# Minibinder variants against an archaeal PRC-barrel domain-containing protein

Target, a PRC-barrel domain-containing protein from Archaea: MSDNPRASEIIEKTVVSEEHGKKYGTIDDISFVSDTGELMNLLITDTTQHLDENKLQEDRRGRSIIPFSAVRSVGDFVIVTEDDIM

Starting minibinder: SKAEVLRVFSRLPELLEKNGYPSPFSAEEYFRIAFDGKEPTEEDLAEFLADLASGGEISVSTERYINRIADALSERGVNIPFRTLVNILMEAV

A model of the two together, with the target as the first chain:
């Protein structure tokens, strides 16, 4: 079982921009600091043109990386602020 | 690769014993336990190794693989703290 129940609640949710309601993609996995459990990055698949135009860094599997610090809220969707997705 | 992961797991008896824990499983058994009897993709194996080499940032997927090992060890009476097992695996890489 994941040591962070919050991470399990977030995986598979759709990421949407706060500012414009743009769909960015789907959270495939999350990275965290193993010692503390601090969430570090969302790993995004099925990215849309809205996210692709930001030219975000990608991980080894080609998933787009959004820092967890960009997350404003978690509900049926994960809402991120465009200012912080870099 | 599968061979690299098996090499990592082959170091577990030595490293566990160095830390005061017996190892009840072979490298092949650790592999089967971690991946739940399934055949992981080369991408899964590469990510697992990369996470262990990262210096402490791991994915939820990698945590799940390690938790299966921890649970299997606990079922055999080997109660190792999760973070200690992670550190041993990082050393084995």
């Amino acid at each position: 079982m994941s040591d962070n129940p919050r991470a399990s609640e977030i995986i598979e949710k759709t990421v949407v921009s706060e500012e414009h309601g743009k769909k960015y993609g789907t959270i495939d996995d999350i990275s965290f600091v193993s010692d503390t459990g601090e969430l570090m990055n969302l790993l995004i698949t099925d990215t849309t043109q809205h996210l692709d135009e930001n030219k975000l860094q990608e991980d080894r599997r080609g998933r787009s990386i959004i820092p967890f610090s960009a997350v404003r809220s978690v509900g049926d969707f994960v809402i991120v602020t465009e200012d912080d997705i870099m | 690769s599968k061979a690299e992961v098996l090499r990592v797991f082959s170091r577990l008896p030595e490293l566990l014993e160095k830390n005061g824990y017996p190892s009840p499983f072979s490298a092949e058994e650790y592999f089967r336990i971690a991946f739940d009897g399934k055949e992981p993709t080369e991408e899964d194996l590469a990510e697992f190794l990369a996470d262990l080499a990262s210096g402490g940032e791991i994915s939820v997927s990698t945590e799940r693989y390690i938790n299966r090992i921890a649970d299997a060890l606990s079922e055999r009476g080997v109660n190792i703290p999760f973070r200690t097992l992670v550190n041993i695996l990082m050393e084995a890489v």

All structures and binding outcomes here come from prediction, not measurement.

## The charged patch and the paired strand

Step 1 makes E47L in the starting design, the first parent. The variant's predicted grip on the target loosens. Binder Glu47, in helix 3, forms salt bridges with target Arg61 and Arg63, despite lying near target Asp29 and Asp59. Leucine only rests against target Arg60 and Arg61, suggesting that the charge pairing outweighs the nearby repulsion. Glu47 stays.

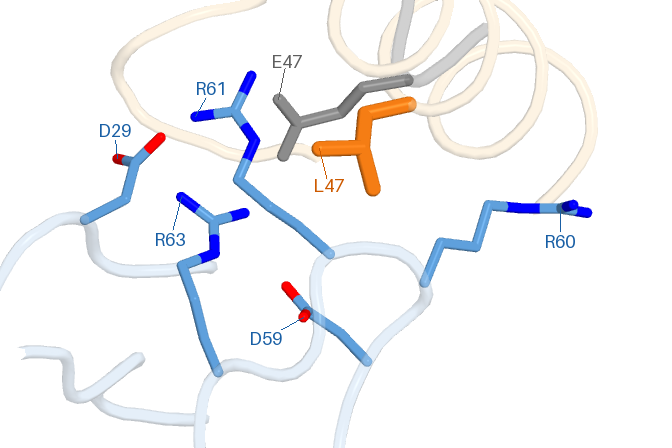
E47L with target Asp29, Asp59, Arg60, Arg61 and Arg63, showing the old side chain in gray, the new in orange and target residues in blue. Each close-up shows one of several predicted models, with close polar atoms joined by dashes; the description keeps to bonds found in a majority of the models.

Step 2 combines E57I in strand 1 with S61R in helix 4. Carrying both, the modelled complex appears more stable than the parent. Binder Glu57 hydrogen-bonds to target Ser31 and Asn41, whereas isoleucine grazes target Ser31, Phe32, Val33 and Met40. Binder Ser61 hydrogen-bonds to target Asp29; arginine makes a backbone hydrogen bond there and lies against target Arg61 despite their shared charge. Neither edit can be credited alone, and both enter the new parent.

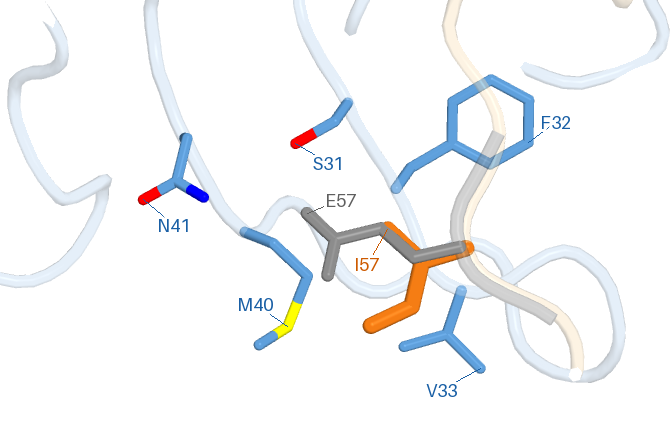
E57I with target Ser31, Phe32, Val33, Met40 and Asn41.

## Helix 4 and the surface around target Phe32

Step 3 pairs E63Y in helix 4 with M90R in helix 5. Weaker binding is computed for the pair. In the parent, Glu63 lies against target Phe32; tyrosine keeps that contact and also reaches target Ser2 and Asp3. Binder position 90 has no lasting contact either way, while binder Arg83 loses its hydrogen bond to the target Asp35 backbone. The cause is unresolved, and both edits are dropped.

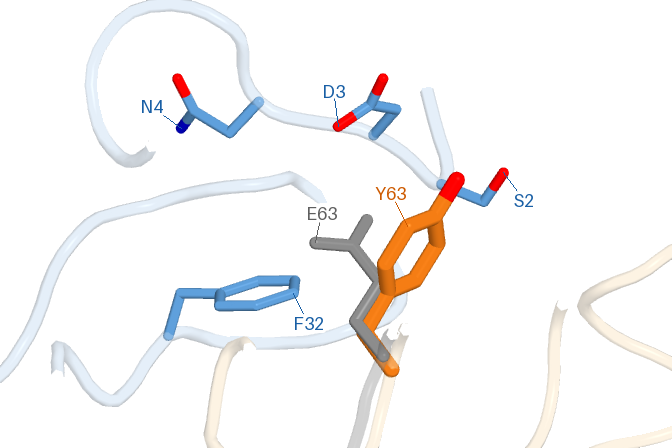
E63Y with target Ser2, Asp3, Asn4 and Phe32.

Step 4 makes E63S alone. With this edit, the binder is predicted to hold the target far more loosely. No reliable bound arrangement emerges, so the new contacts are unknown. Serine may be too short to replace the packing of glutamate's methylene groups against target Phe32, and it also removes a charge. The parent stands.

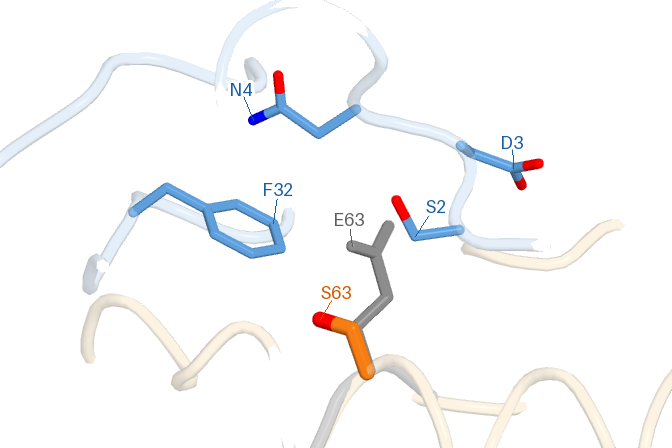
E63S laid onto the parent's pose, with target Ser2, Asp3, Asn4 and Phe32.

Step 5 joins D44Y in helix 3 with E63N. The variant's modelled grip loosens sharply. The edits remove the charge that pairs binder Asp44 with target Arg61 and shorten the side chain that meets target Phe32. Either could matter, but the binder cannot be placed with confidence. Neither edit is kept.

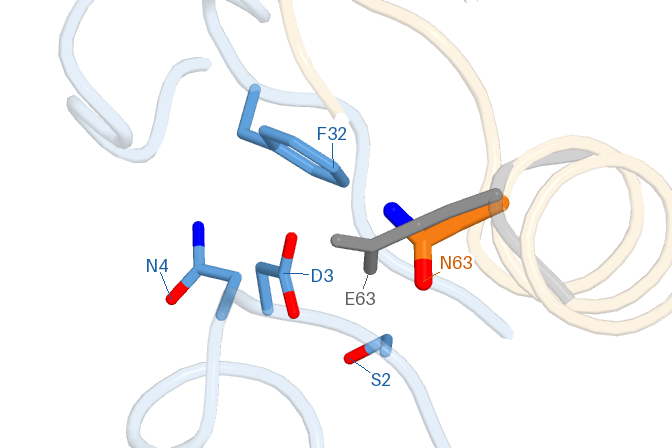
E63N laid onto the parent's pose, with target Ser2, Asp3, Asn4 and Phe32.

Step 6 introduces I58R in strand 1 and N67R in helix 4. Carrying these, the predicted complex appears far less stable than the parent. Binder Ile58 pairs its backbone with target Phe32 and sits against target Phe32 and Ser34, while binder Asn67 touches target Met1. A charge may suit the aromatic surface poorly, but the variant's placement is uncertain and the edits are not separated. Both are discarded.

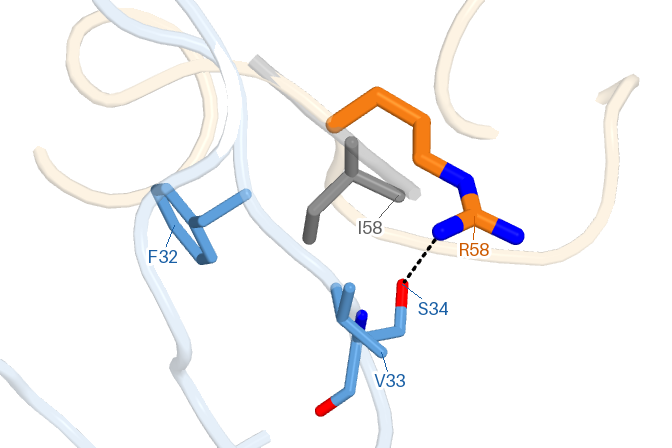
I58R with target Phe32, Val33 and Ser34.

Step 7 makes R61K, for which weaker binding is computed. Lysine remains near the positive charge of target Arg61, but loses arginine's packing against that residue and the backbone hydrogen bond to target Asp29. Arginine's flat guanidinium group plausibly offsets the repulsion through packing that lysine does not reproduce. The binder keeps Arg61.

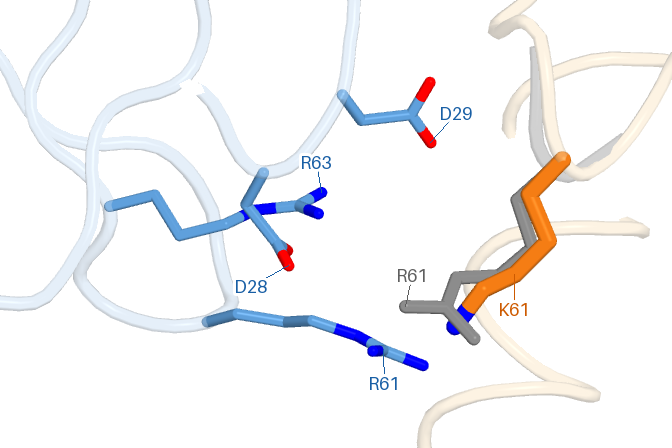
R61K with target Asp28, Asp29, Arg61 and Arg63.

Step 8 places S74A farther along helix 4. This binder is expected to hold the target about as well as the parent does. Neither serine nor alanine makes a persistent contact, which fits the outcome, although binder Glu63 gains packing against target Asp3. The edit is not carried forward.

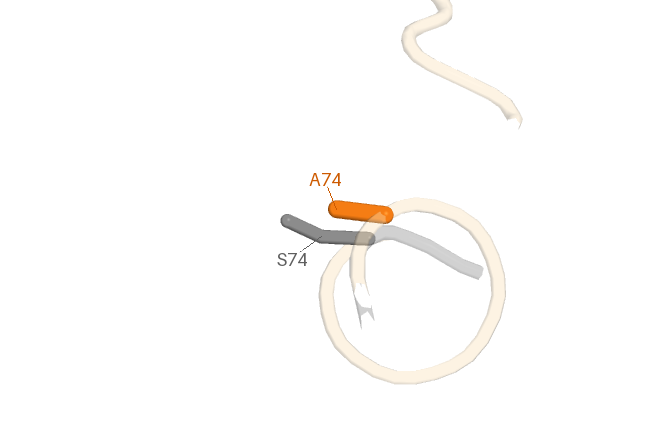
S74A, with no target residue close enough to draw.

Step 9 combines I57T and E63D. The predicted grip loosens greatly. Threonine brushes the same target residues as isoleucine. Binder Asp63 still touches target Phe32 and hydrogen-bonds to target Ser2 and the Asp3 backbone, but its carboxylate sits near that of target Asp3. Repulsion or shorter reach may contribute, as may the added polarity at binder position 57. The parent is unchanged.

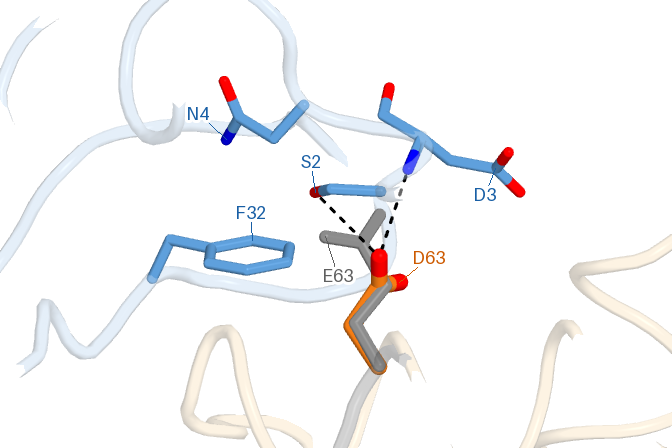
E63D with target Ser2, Asp3, Asn4 and Phe32.

Step 10 couples R61D with F82N in helix 5. With both, the modelled complex appears much less stable than the parent. Binder Arg61 engages target Asp29 and Arg61, whereas binder Phe82 only skims target Asp3. Aspartate might be repelled by target Asp29, and losing phenylalanine might disturb the binder's fold, but there is no dependable bound structure to distinguish these ideas. Neither edit is retained.

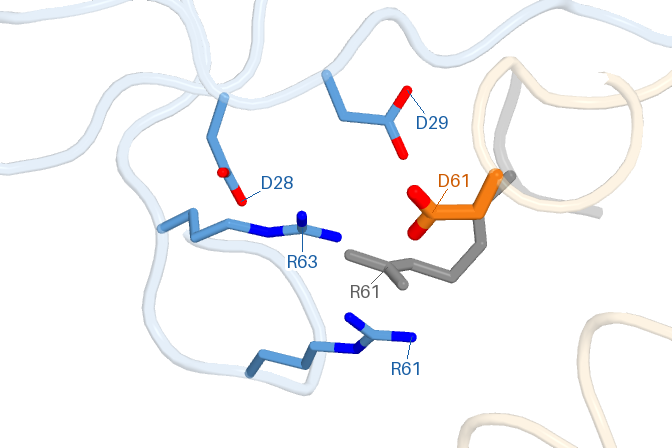
R61D with target Asp28, Asp29, Arg61 and Arg63.

## The target's Ser34–Asp35 loop

Step 11 makes R83Q in helix 5, and the computed result is tighter binding. Glutamine gives up arginine's salt bridge with target Asp35 but still packs there and bonds to its backbone, adding packing and a hydrogen bond with target Ser34. Elsewhere, binder Glu43 gains a backbone hydrogen bond to target Arg61, binder Glu63 meets target Asp3, and binder Asn67 bonds to the target Ser2 backbone. The neutral amide seems to fit this loop better, and Gln83 joins the parent.

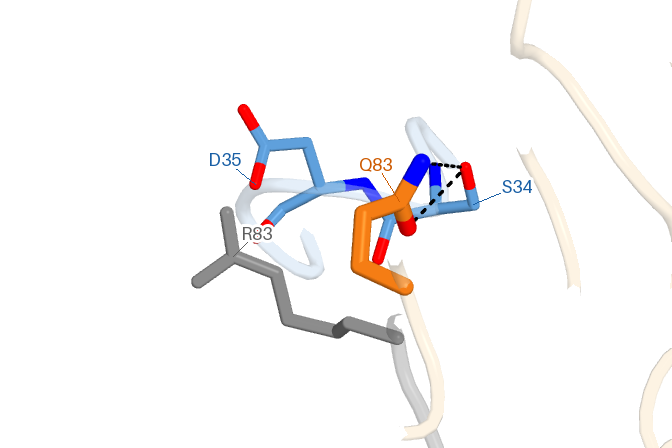
R83Q with target Ser34 and Asp35.

## Strand 1 and helix 3

Step 12 pairs E43A in helix 3 with S59T in strand 1. So edited, the binder is predicted to bind more tightly. Alanine preserves the backbone hydrogen bond to target Arg61, which needs no glutamate side chain. Binder Ser59 only grazes target Asp29 through Phe32, whereas threonine, with its extra methyl group, settles against target Asp29. Binder Arg61 gains packing against target Arg61, and binder Asn67 loses its bond to target Ser2. The contributions cannot be separated, and both edits pass into the parent.

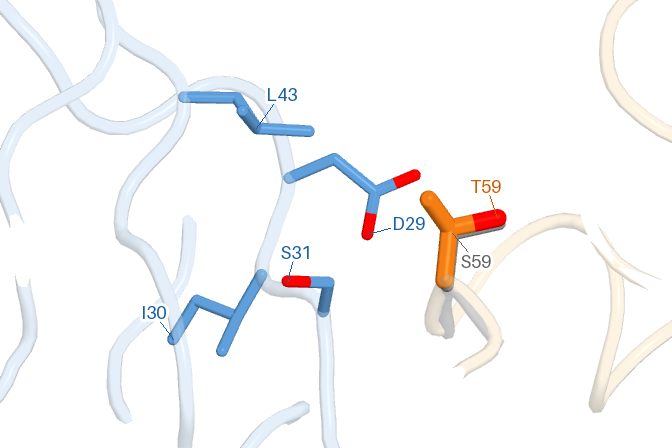
S59T with target Asp29, Ile30, Ser31 and Leu43.

Step 13 combines I58R and T59V. The variant's computed grip loosens markedly. Binder Arg58 keeps isoleucine's contacts and adds a hydrogen bond to target Ser34, while binder Gln83 loses its hold on that serine. Valine extends threonine's packing to target Ile30 and Ser31. Binder Arg61 trades packing against target Arg61 for salt bridges with target Asp28 and Asp29, and approaches the like charge of target Arg63. Competition for target Ser34 could contribute, though neither edit is isolated. Both are dropped.

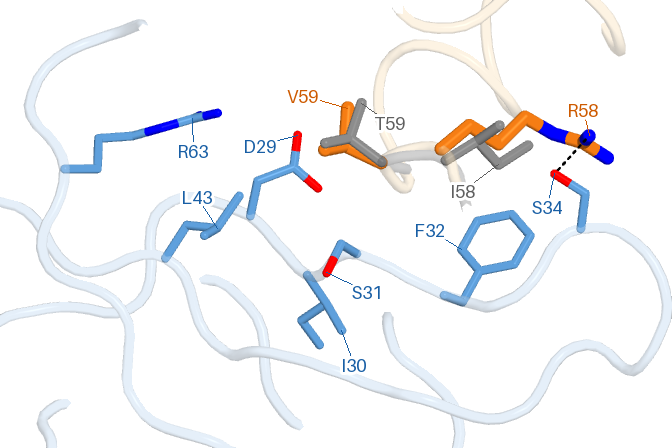
I58R and T59V with target Asp29, Ile30, Ser31, Phe32, Ser34, Leu43 and Arg63.

Step 14 makes A46T in helix 3. Carrying it, the modelled complex appears about as stable as the parent. Either side chain only brushes target Arg60, so the added hydroxyl seems to offer little. Binder Asn67 regains its bond to the target Ser2 backbone, while binder Arg61 nears target Arg63. Ala46 stays.

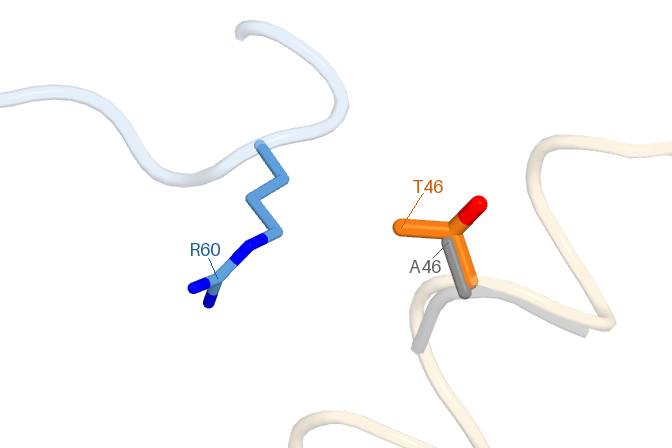
A46T with target Arg60.

Step 15 joins I58F with Q83T, and binding is computed to weaken. Phenylalanine preserves the backbone pairing and packing partners of binder Ile58. Threonine, shorter than glutamine, no longer engages target Ser34 or Asp35. Binder Ala43 also loses its bond to target Arg61, and binder Ile57 its packing against target Met40. Releasing the loop is a plausible cause, but the larger ring may share responsibility. Neither edit is adopted.

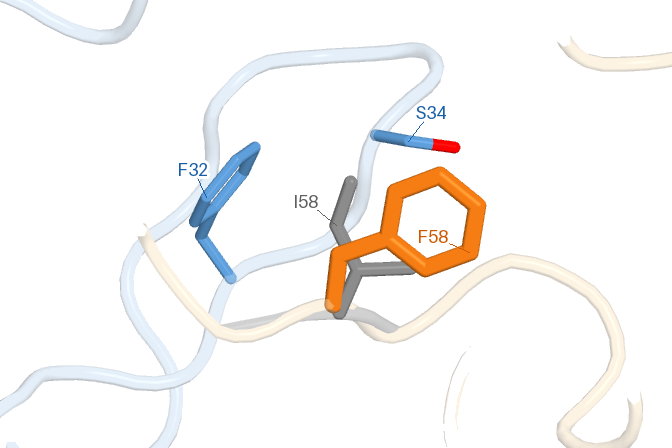
I58F with target Phe32 and Ser34.

Step 16 makes I58Q alone. This binder is expected to bind far more loosely. Glutamine retains the backbone pairing with target Phe32 and the packing against target Phe32 and Ser34. However, binder Ile57 no longer rests against target Met40, and binder Gln83 loses its bond to the target Asp35 backbone. Together with the arginine variants, this suggests that position 58 needs a nonpolar side chain. Ile58 remains.

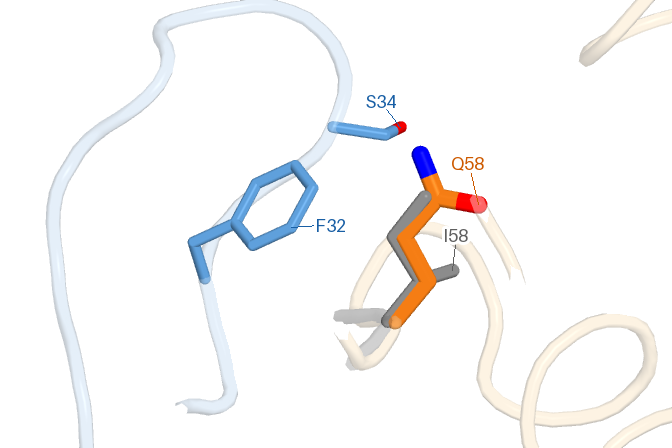
I58Q with target Phe32 and Ser34.

## The whole interface

The best design is the parent formed in step 12, carrying E43A, E57I, S59T, S61R and R83Q. Its predicted binding is far better than that of the start, and its interface is modelled with confidence.

Its sequence: SKAEVLRVFSRLPELLEKNGYPSPFSAEEYFRIAFDGKEPTEADLAEFLADLASGGIITVRTERYINRIADALSERGVNIPFQTLVNILMEAV

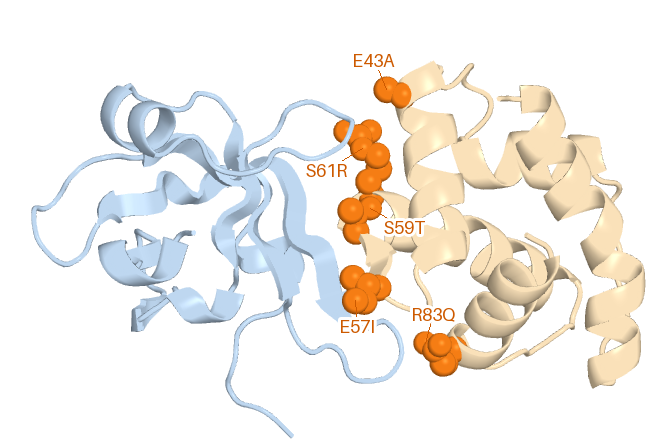
The whole complex, with the target pale blue, the binder pale orange and side chains that differ from the start as orange spheres.

The predictions favor a binder whose Gly56, Ile58 and Val60 pair backbone to backbone with target Ser34, Phe32 and Ile30, respectively. Nonpolar Ile58 and Val60 cover target Phe32, with Val60 also reaching target Ala7 and Ile11. Around this core, they favor acidic binder residues at 44 and 47 facing the target's arginines, arginine over lysine at 61, glutamate at 63, and glutamine at 83 against the target's Ser34–Asp35 loop. Binder Ala43, Asp44, Ile57 and Thr59 are supported only by paired edits, while the edits at 46 and 74 change little.

The predictions disfavor polar or charged residues at binder position 58, leucine in place of the charge at 47, and shorter side chains at 63. Aspartate at 61, tyrosine at 63 and threonine at 83 also warrant caution, although each is seen only alongside another edit.